Designing a minibinder for a cysteine-rich CPCC protein

A tryptophan flanked by arginines on the target's last helix is the most distinctive residue of this site. The target is Cysteine-rich CPCC from Micromonosporaceae, and the binder is a three-helix miniprotein of 66 residues. All structures and binding effects here are computed, and only experiments could confirm them.

Target sequence: MGEATDKHEGPSAEELARRTEWFEQYAEALNVRSVVIEEGSGPHACPCCRHPTLDGRGQFEICFVCAWEDDGQDDEDADTVRGGPNGSMSLTDARHAYAERPVSLADARRAHAERQARWESRRRR

Starting binder: PYEIAFKILDSLSKIGSYKEAEEAMELLQKNKDEIKKELSPEKAAEFIKKAEKSIEQKMILNIDNQ

The two are predicted to dock like this:
């Protein structure tokens, strides 16, 4: 019991508890989103980088420019750390990180289209 | 409780390569029936749909990172 695992990092049980909480918050976030706009109505500005990359809002789409996963956060709750797909990062944190290393929309769009094309080719036979 | 859903969540949170995204998708697809047992049918359908979408996006983002 606890034989070879006397580490400074907590045991996996503690990490499991945090990830269980993430799952519960993720499921709850489907019901409590600050912004929800139907897919297909885009483009909408990503709340992190402000580029028009999202097909809806609050639909858990990942922005291909800044990698923020849109859980429906926006200015009103930007300081909240939800723990879900964005982990320990609040929207405010993500905005600061992006501002330090901004990316051209045109370059990101072209690169993402190329990645998508390669992915579709790979899954075909 | 939530054992399979947690495993999928753990896999999603650790995806940093195309191989890891493929593994997460396989785990999800293999366990859809168990997810439905762990969650209500409506919550399971929503979880699965969002997990599939998240994993596909990560596959695309990582296509060049094996």
């Amino acid at each position: 019991m606890g034989e070879a695992t006397d580490k400074h990092e907590g045991p996996s049980a503690e990490e499991l508890a945090r990830r269980t909480e993430w799952f519960e918050q993720y499921a709850e976030a489907l019901n409590v989103r600050s912004v929800v706009i139907e897919e297909g109505s885009g483009p909408h500005a990503c709340p992190c980088c402000r580029h028009p990359t999202l097909d809806g809002r609050g639909q858990f789409e990942i922005c291909f420019v800044c990698a923020w996963e849109d859980d429906g956060q926006d200015d009103e709750d930007a300081d909240t750390v939800r723990g879900g797909p964005n982990g320990s990062m609040s929207l405010t944190d993500a905005r600061h990180a992006y501002a330090e290393r901004p990316v051209s929309l045109a370059d990101a769009r072209r690169a993402h289209a190329e990645r998508q094309a390669r992915w579709e080719s790979r899954r075909r036979r | 409780p939530y054992e399979i859903a947690f495993k999928i969540l753990d896999s999603l949170s650790k995806i940093g390569s195309y191989k890891e995204a493929e593994e997460a998708m396989e785990l999800l697809q293999k366990n859809k029936d168990e997810i439905k047992k762990e969650l209500s049918p409506e919550k399971a359908a929503e979880f699965i749909k969002k997990a599939e979408k998240s994993i596909e996006q990560k596959m695309i983002l990582n296509i060049d990172n094996q």

Each step edits the template, meaning the best binder so far, and is compared with it. Edits carry forward only where stated.

Problem: What follows from changing phenylalanine 6 to leucine, lysine 14 to tyrosine and glutamine 57 to asparagine?

Solution: The design scores below the template. Binder Gln57, on helix 3, hydrogen-bonds to the backbone of target Phe60 and Ile62. The shorter asparagine loses both bonds, a plausible cause, though the other edits may contribute.

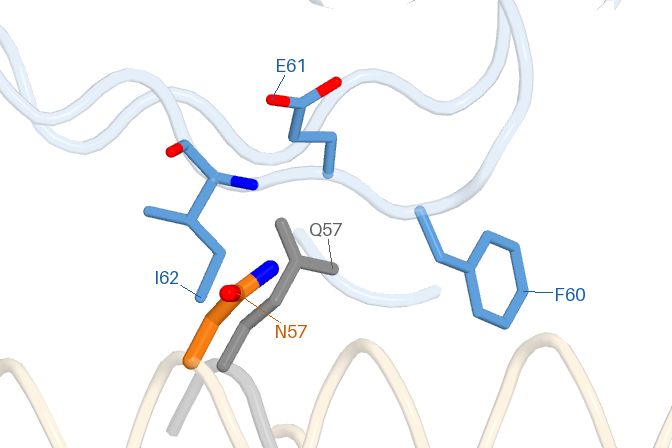
Glutamine 57 to asparagine beside target Phe60, Glu61 and Ile62, with the old side chain gray, the new orange and target residues blue. The close-ups each come from a single predicted structure, whose polar contacts are dashed; the description keeps to bonds found in a majority of the models.

Problem: How does glutamine 57 to histidine fare alone?

Solution: The predicted effect is negative. Histidine keeps the backbone bond to target Ile62 but loses the one to Phe60 and the packing against Glu61. Glutamine's flexible amide seems to fit this strand better.

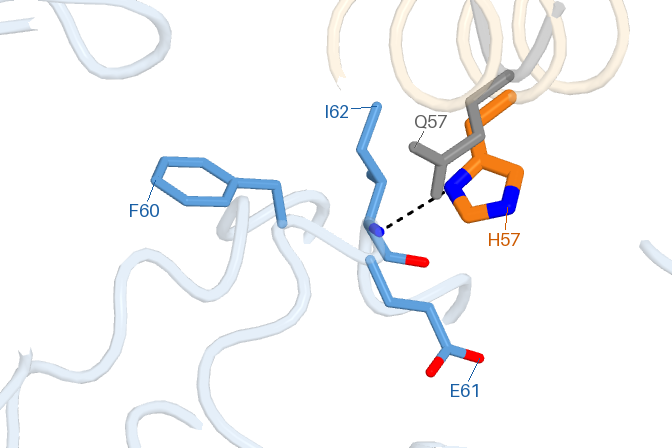
Glutamine 57 to histidine beside target Phe60, Glu61 and Ile62.

Problem: What about lysine 53 to aspartate, glutamate 56 to tyrosine and isoleucine 60 to tyrosine?

Solution: This step scores far below the template. Binder Lys53 pairs with target Glu39 beforehand, while binder Glu56 and Ile60 rest on target Trp119. The edited binder cannot be placed reliably, so charge repulsion and crowding are only guesses.

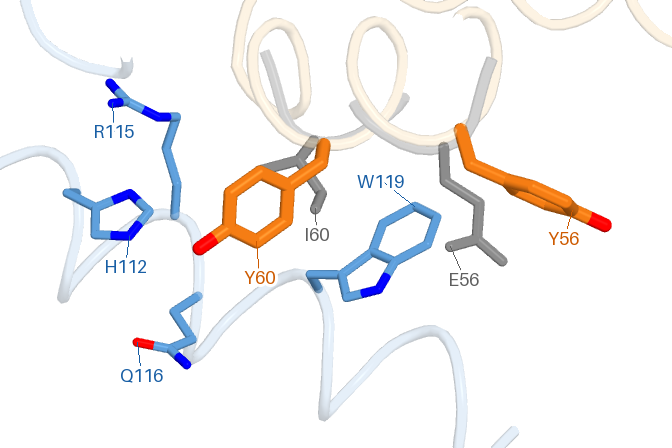
Isoleucine 60 and glutamate 56, each to tyrosine, near target His112, Arg115, Gln116 and Trp119.

Problem: What does lysine 43 to valine do?

Solution: It scores about level with the template, which stays. Valine meets target Ala27 where lysine has no lasting partner, but this small nonpolar contact apparently adds little.

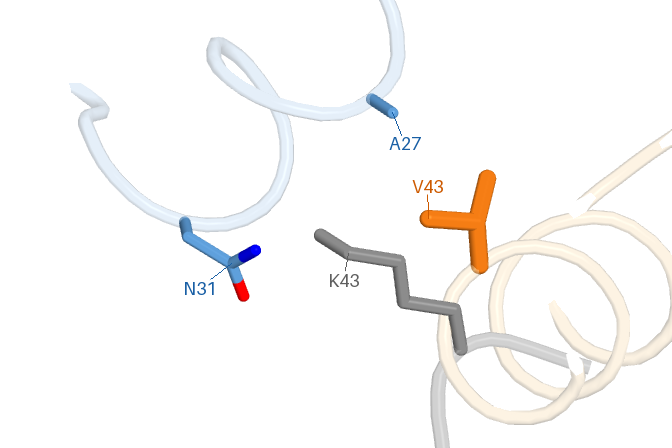
Lysine 43 to valine near target Ala27 and Asn31.

Problem: What comes of changing phenylalanine 6 to aspartate?

Solution: The predicted effect is large and positive, and this design becomes the template. Aspartate, on helix 1, keeps the packing against target Arg19 and adds a salt bridge. Binder Leu9 and Leu12 also reach target Gly84 and Pro85, respectively, so both charge pairing and better seating of the helix may help.

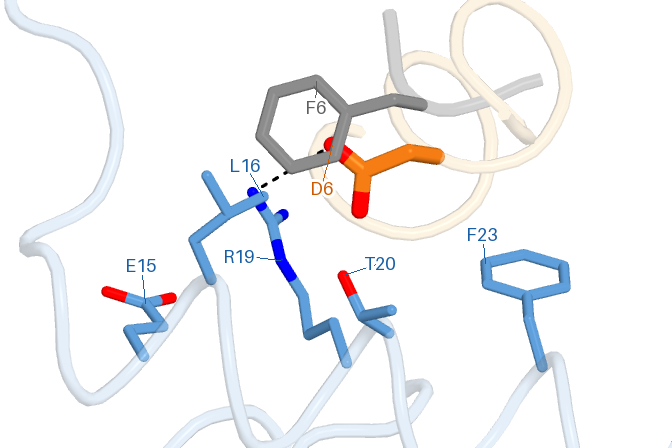
Phenylalanine 6 to aspartate near target Arg19 and Phe23.

Problem: How do alanine 5 to arginine, methionine 59 to histidine and aspartate 64 to arginine fare?

Solution: Together they score far below the template. Binder position 64 loses its salt bridge to target Arg118, and position 5 leaves target Phe23, while position 59 stays on target Trp119. Damage at both ends of the binder probably adds up.

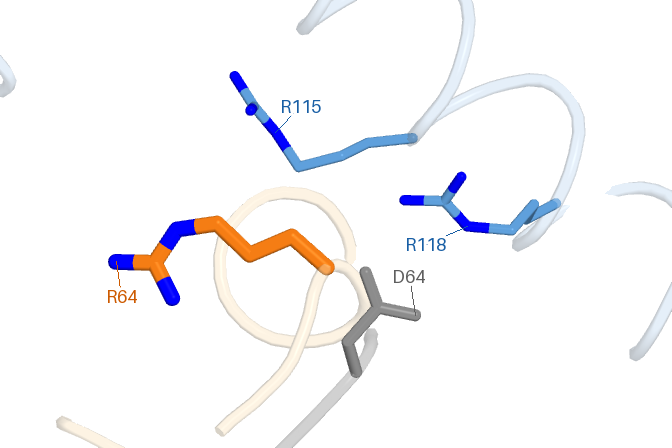
Aspartate 64 to arginine near target Arg115 and Arg118.

Problem: What happens on changing tyrosine 18 to aspartate?

Solution: The predicted effect is negative. The tyrosine, on helix 2, lies against target Trp119 and Arg122. Aspartate offers only a salt bridge to Arg122, apparently a poor trade for the ring's broad surface.

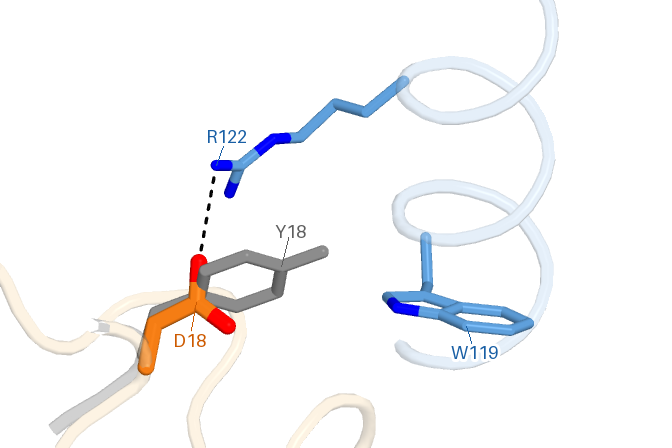
Tyrosine 18 to aspartate beside target Trp119 and Arg122.

Problem: What about lysine 43 to glutamate, lysine 58 to arginine and glutamine 66 to arginine?

Solution: The result scores below the template. Binder Arg58 gains bonds to target Glu69 and the Pro85 backbone. However, binder position 43 leaves target Tyr26, and position 66 brings positive charge near target Arg122, costs that may outweigh those bonds.

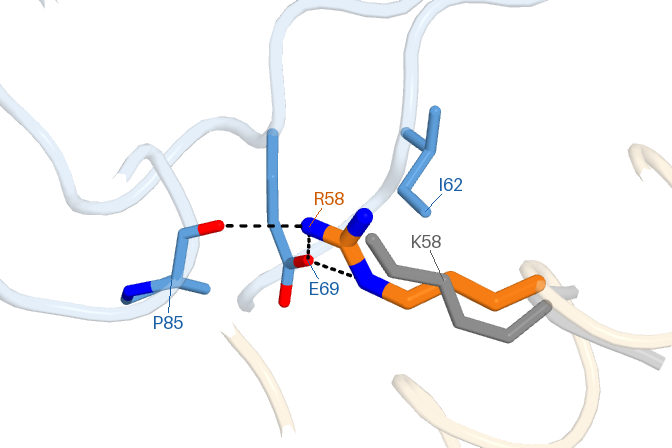
Lysine 58 to arginine near target Ile62, Glu69 and Pro85.

Problem: Where do lysine 49 to methionine, serine 54 to methionine and glutamine 57 to valine lead?

Solution: The predicted effect is strongly negative. In order, the edits remove a salt bridge to target Glu39, a hydrogen bond to Glu69 and a bond to the Ile62 backbone. Nonpolar contact with Ile62 seems unable to replace them.

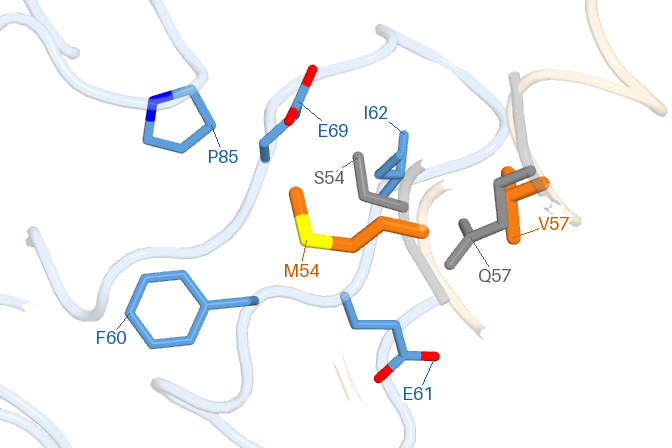
Serine 54 to methionine and glutamine 57 to valine near target Ile62 and Glu69.

Problem: How does leucine 9 to tryptophan compare?

Solution: It scores below the template. The larger ring reaches target Phe60 but gives up Trp22, and binder Leu12 comes off target Pro85. Leucine probably fits this space with less disturbance.

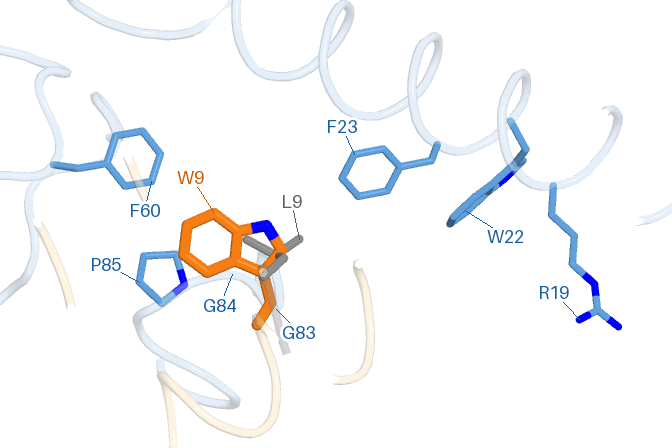
Leucine 9 to tryptophan among target Trp22, Phe23, Phe60 and Pro85.

Problem: What follows from aspartate 6 to phenylalanine, glutamate 46 to leucine and lysine 50 to histidine?

Solution: The predicted effect is negative. Binder His50 gains hydrogen bonds to target Tyr26 and Arg33, but binder position 46 leaves that tyrosine, and salt bridges from positions 6 and 53 to target Arg19 and Glu39 disappear. No single edit can be blamed.

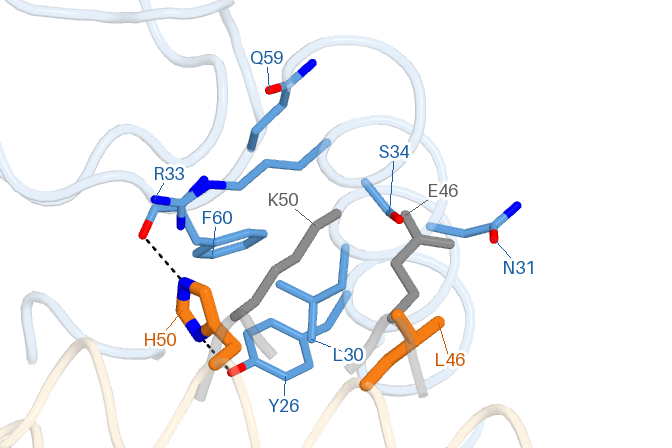
Lysine 50 to histidine and glutamate 46 to leucine near target Tyr26, Asn31, Arg33 and Phe60.

Problem: What about aspartate 6 to tyrosine, aspartate 10 to tryptophan and isoleucine 63 to leucine?

Solution: This design scores far below the template. Both aspartates pair with target Arg19, which neutral rings cannot do. Binder Leu63 keeps isoleucine's partners, so suspicion falls mainly on the helix 1 edits.

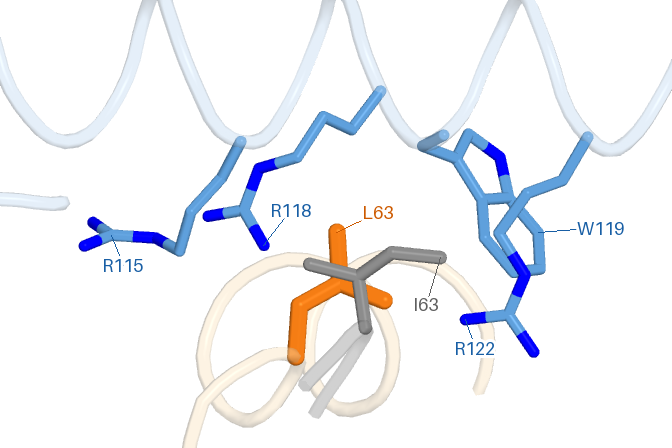
Isoleucine 63 to leucine among target Arg115, Arg118, Trp119 and Arg122.

Problem: What does serine 54 to glutamate do?

Solution: Its predicted effect is negative. Serine hydrogen-bonds to target Glu69, whereas glutamate sets one negative charge beside another. The binder shifts on the target, plausibly through repulsion.

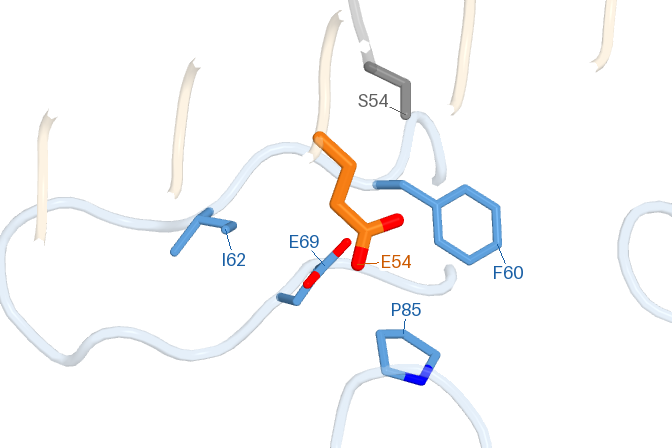
Serine 54 to glutamate near target Phe60 and Glu69.

Problem: How do alanine 5 to leucine, aspartate 6 to glutamate and lysine 43 to histidine fare?

Solution: They score below the template. Binder Glu6 keeps the salt bridge to target Arg19 but not the packing, and position 43 leaves target Tyr26. Position 5 still meets target Phe23. Preserving charge alone may be insufficient.

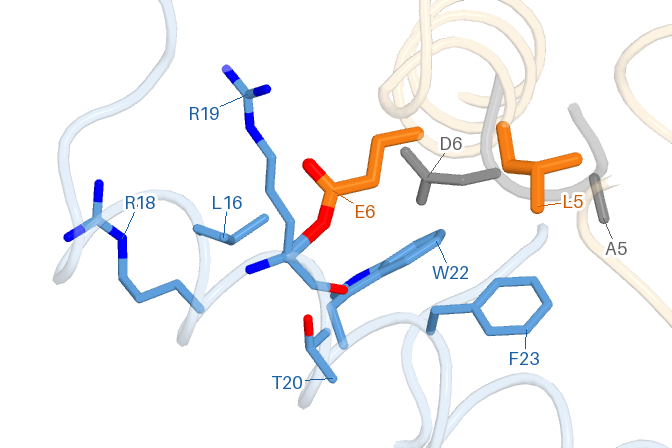
Aspartate 6 to glutamate and alanine 5 to leucine near target Arg19 and Phe23.

Problem: What comes of leucine 9 to alanine, leucine 61 to isoleucine and glutamine 66 to valine?

Solution: The predicted effect is negative. Alanine still touches target Trp22 and Phe23 but falls short of Gly84 and Pro85. The other edited positions keep their partners, which suggests that lost reach is the cost.

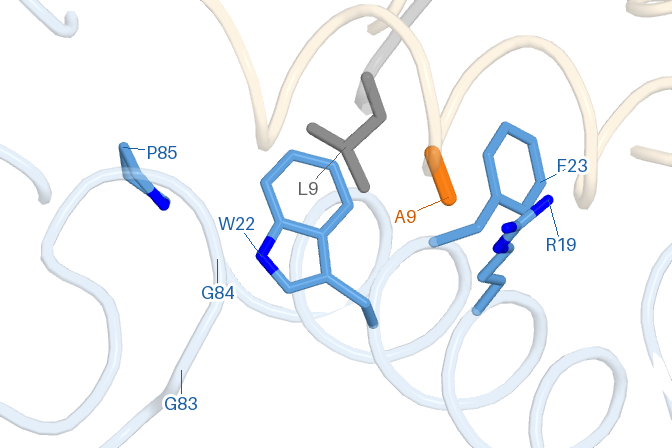
Leucine 9 to alanine among target Trp22, Phe23, Gly84 and Pro85.

Problem: What about aspartate 6 to phenylalanine, alanine 51 to isoleucine and isoleucine 63 to valine?

Solution: This design scores above the template and replaces it, carrying all three edits. Binder Ile51 rests against target Phe60, which alanine only grazes. Binder Val63 trades packing on target Arg122 for a hydrogen bond from its own backbone. Binder Phe6 gives up the salt bridge but covers target Arg19 and Trp22. Fuller nonpolar packing may explain the gain, though no edit is isolated.

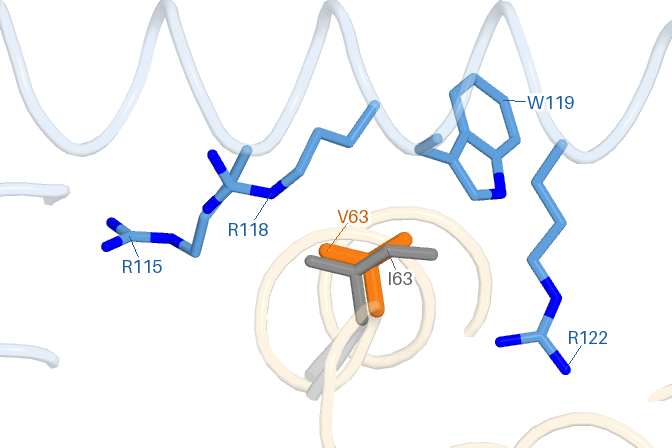
Isoleucine 63 to valine among target Arg115, Arg118, Trp119 and Arg122.

Problem: Where do lysine 50 to histidine, leucine 61 to glutamate and valine 63 to glutamine lead?

Solution: The predicted effect is negative. Binder Gln63 adds hydrogen bonds along the target's last helix, but position 61 nearly leaves target Ile62 and position 50 loses the backbone of target Gly58. The new bonds apparently do not compensate.

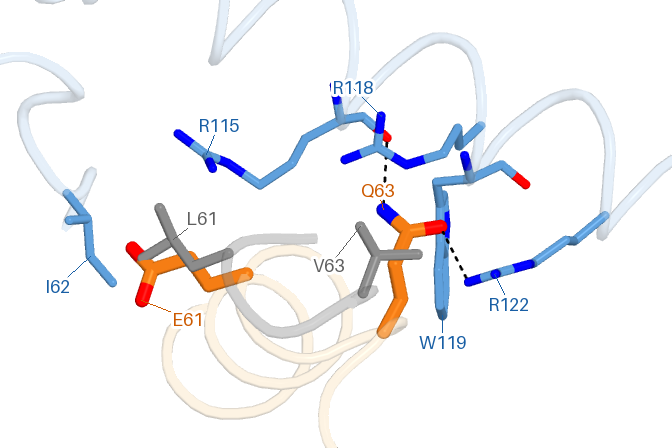
Valine 63 to glutamine and leucine 61 to glutamate near target Ile62, Arg115, Trp119 and Arg122.

Problem: What if serine 13, glutamate 56 and isoleucine 60 all change to leucine?

Solution: The step scores below the template. Each leucine keeps its predecessor's partners, including target Pro85 or Trp119, so local contacts do not explain the result. Elsewhere, binder Leu9 loses target Phe23 and Tyr26, which may matter.

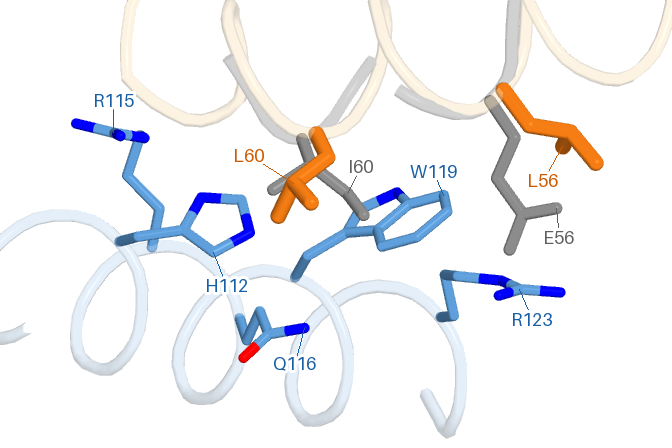
Isoleucine 60 and glutamate 56, each to leucine, near target His112, Gln116 and Trp119.

Problem: How do phenylalanine 6 to aspartate, lysine 50 to leucine and valine 63 to tyrosine compare?

Solution: Their predicted effect is negative. Binder Asp6 regains its salt bridge to target Arg19, but leucine loses the bond to target Gly58, and tyrosine loses target Arg115, Trp119 and the bond to Arg122. An edit that helps alone need not lift a different combination.

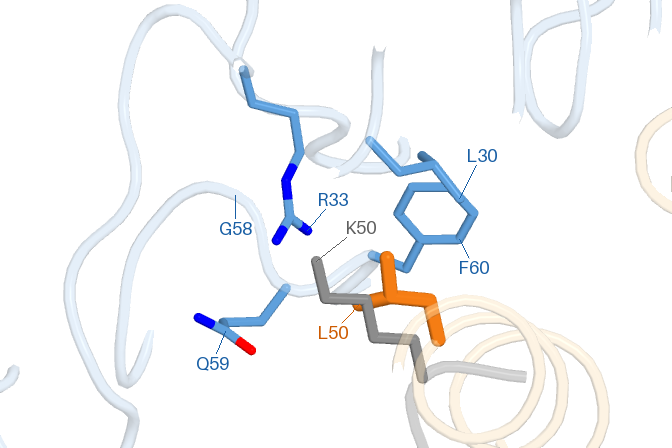
Lysine 50 to leucine near target Leu30, Gly58, Gln59 and Phe60.

The best design comes from the step combining Phe6, Ile51 and Val63 in the binder. It scores far above the start, with a confidently predicted interface. Because position 6 returns to phenylalanine, its only net edits are alanine 51 to isoleucine and isoleucine 63 to valine.

Final binder: PYEIAFKILDSLSKIGSYKEAEEAMELLQKNKDEIKKELSPEKAAEFIKKIEKSIEQKMILNVDNQ

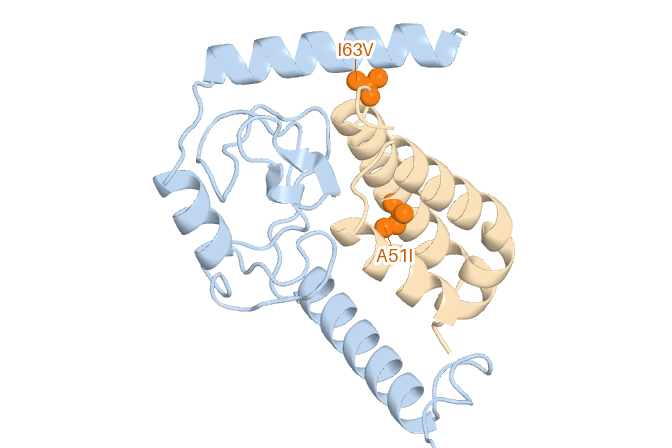
The final complex, with the target pale blue, the binder pale orange and side chains that differ from the start as orange spheres.

The predictions favor nonpolar cover for the target's aromatic residues. Binder Tyr18, Ile60 and Val63 surround target Trp119, binder Leu9 fits against target Trp22, Phe23 and Tyr26, and binder Leu12 and Ile51 meet target Phe60. Binder position 6 can face target Arg19 with aspartate or phenylalanine, depending on the remaining sequence.

They also favor precise polar partners: binder Gln57 for the backbone of target Phe60 and Ile62, a small hydroxyl at binder position 54 for target Glu69, lysines for target Glu39 and the Gly58 backbone, and binder Asp64 for target Arg118. They disfavor like charges near target Glu69 or its arginines, much larger or smaller residues at binder position 9, and trading established packing for extra polar bonds, although several of these lessons rest on combined edits.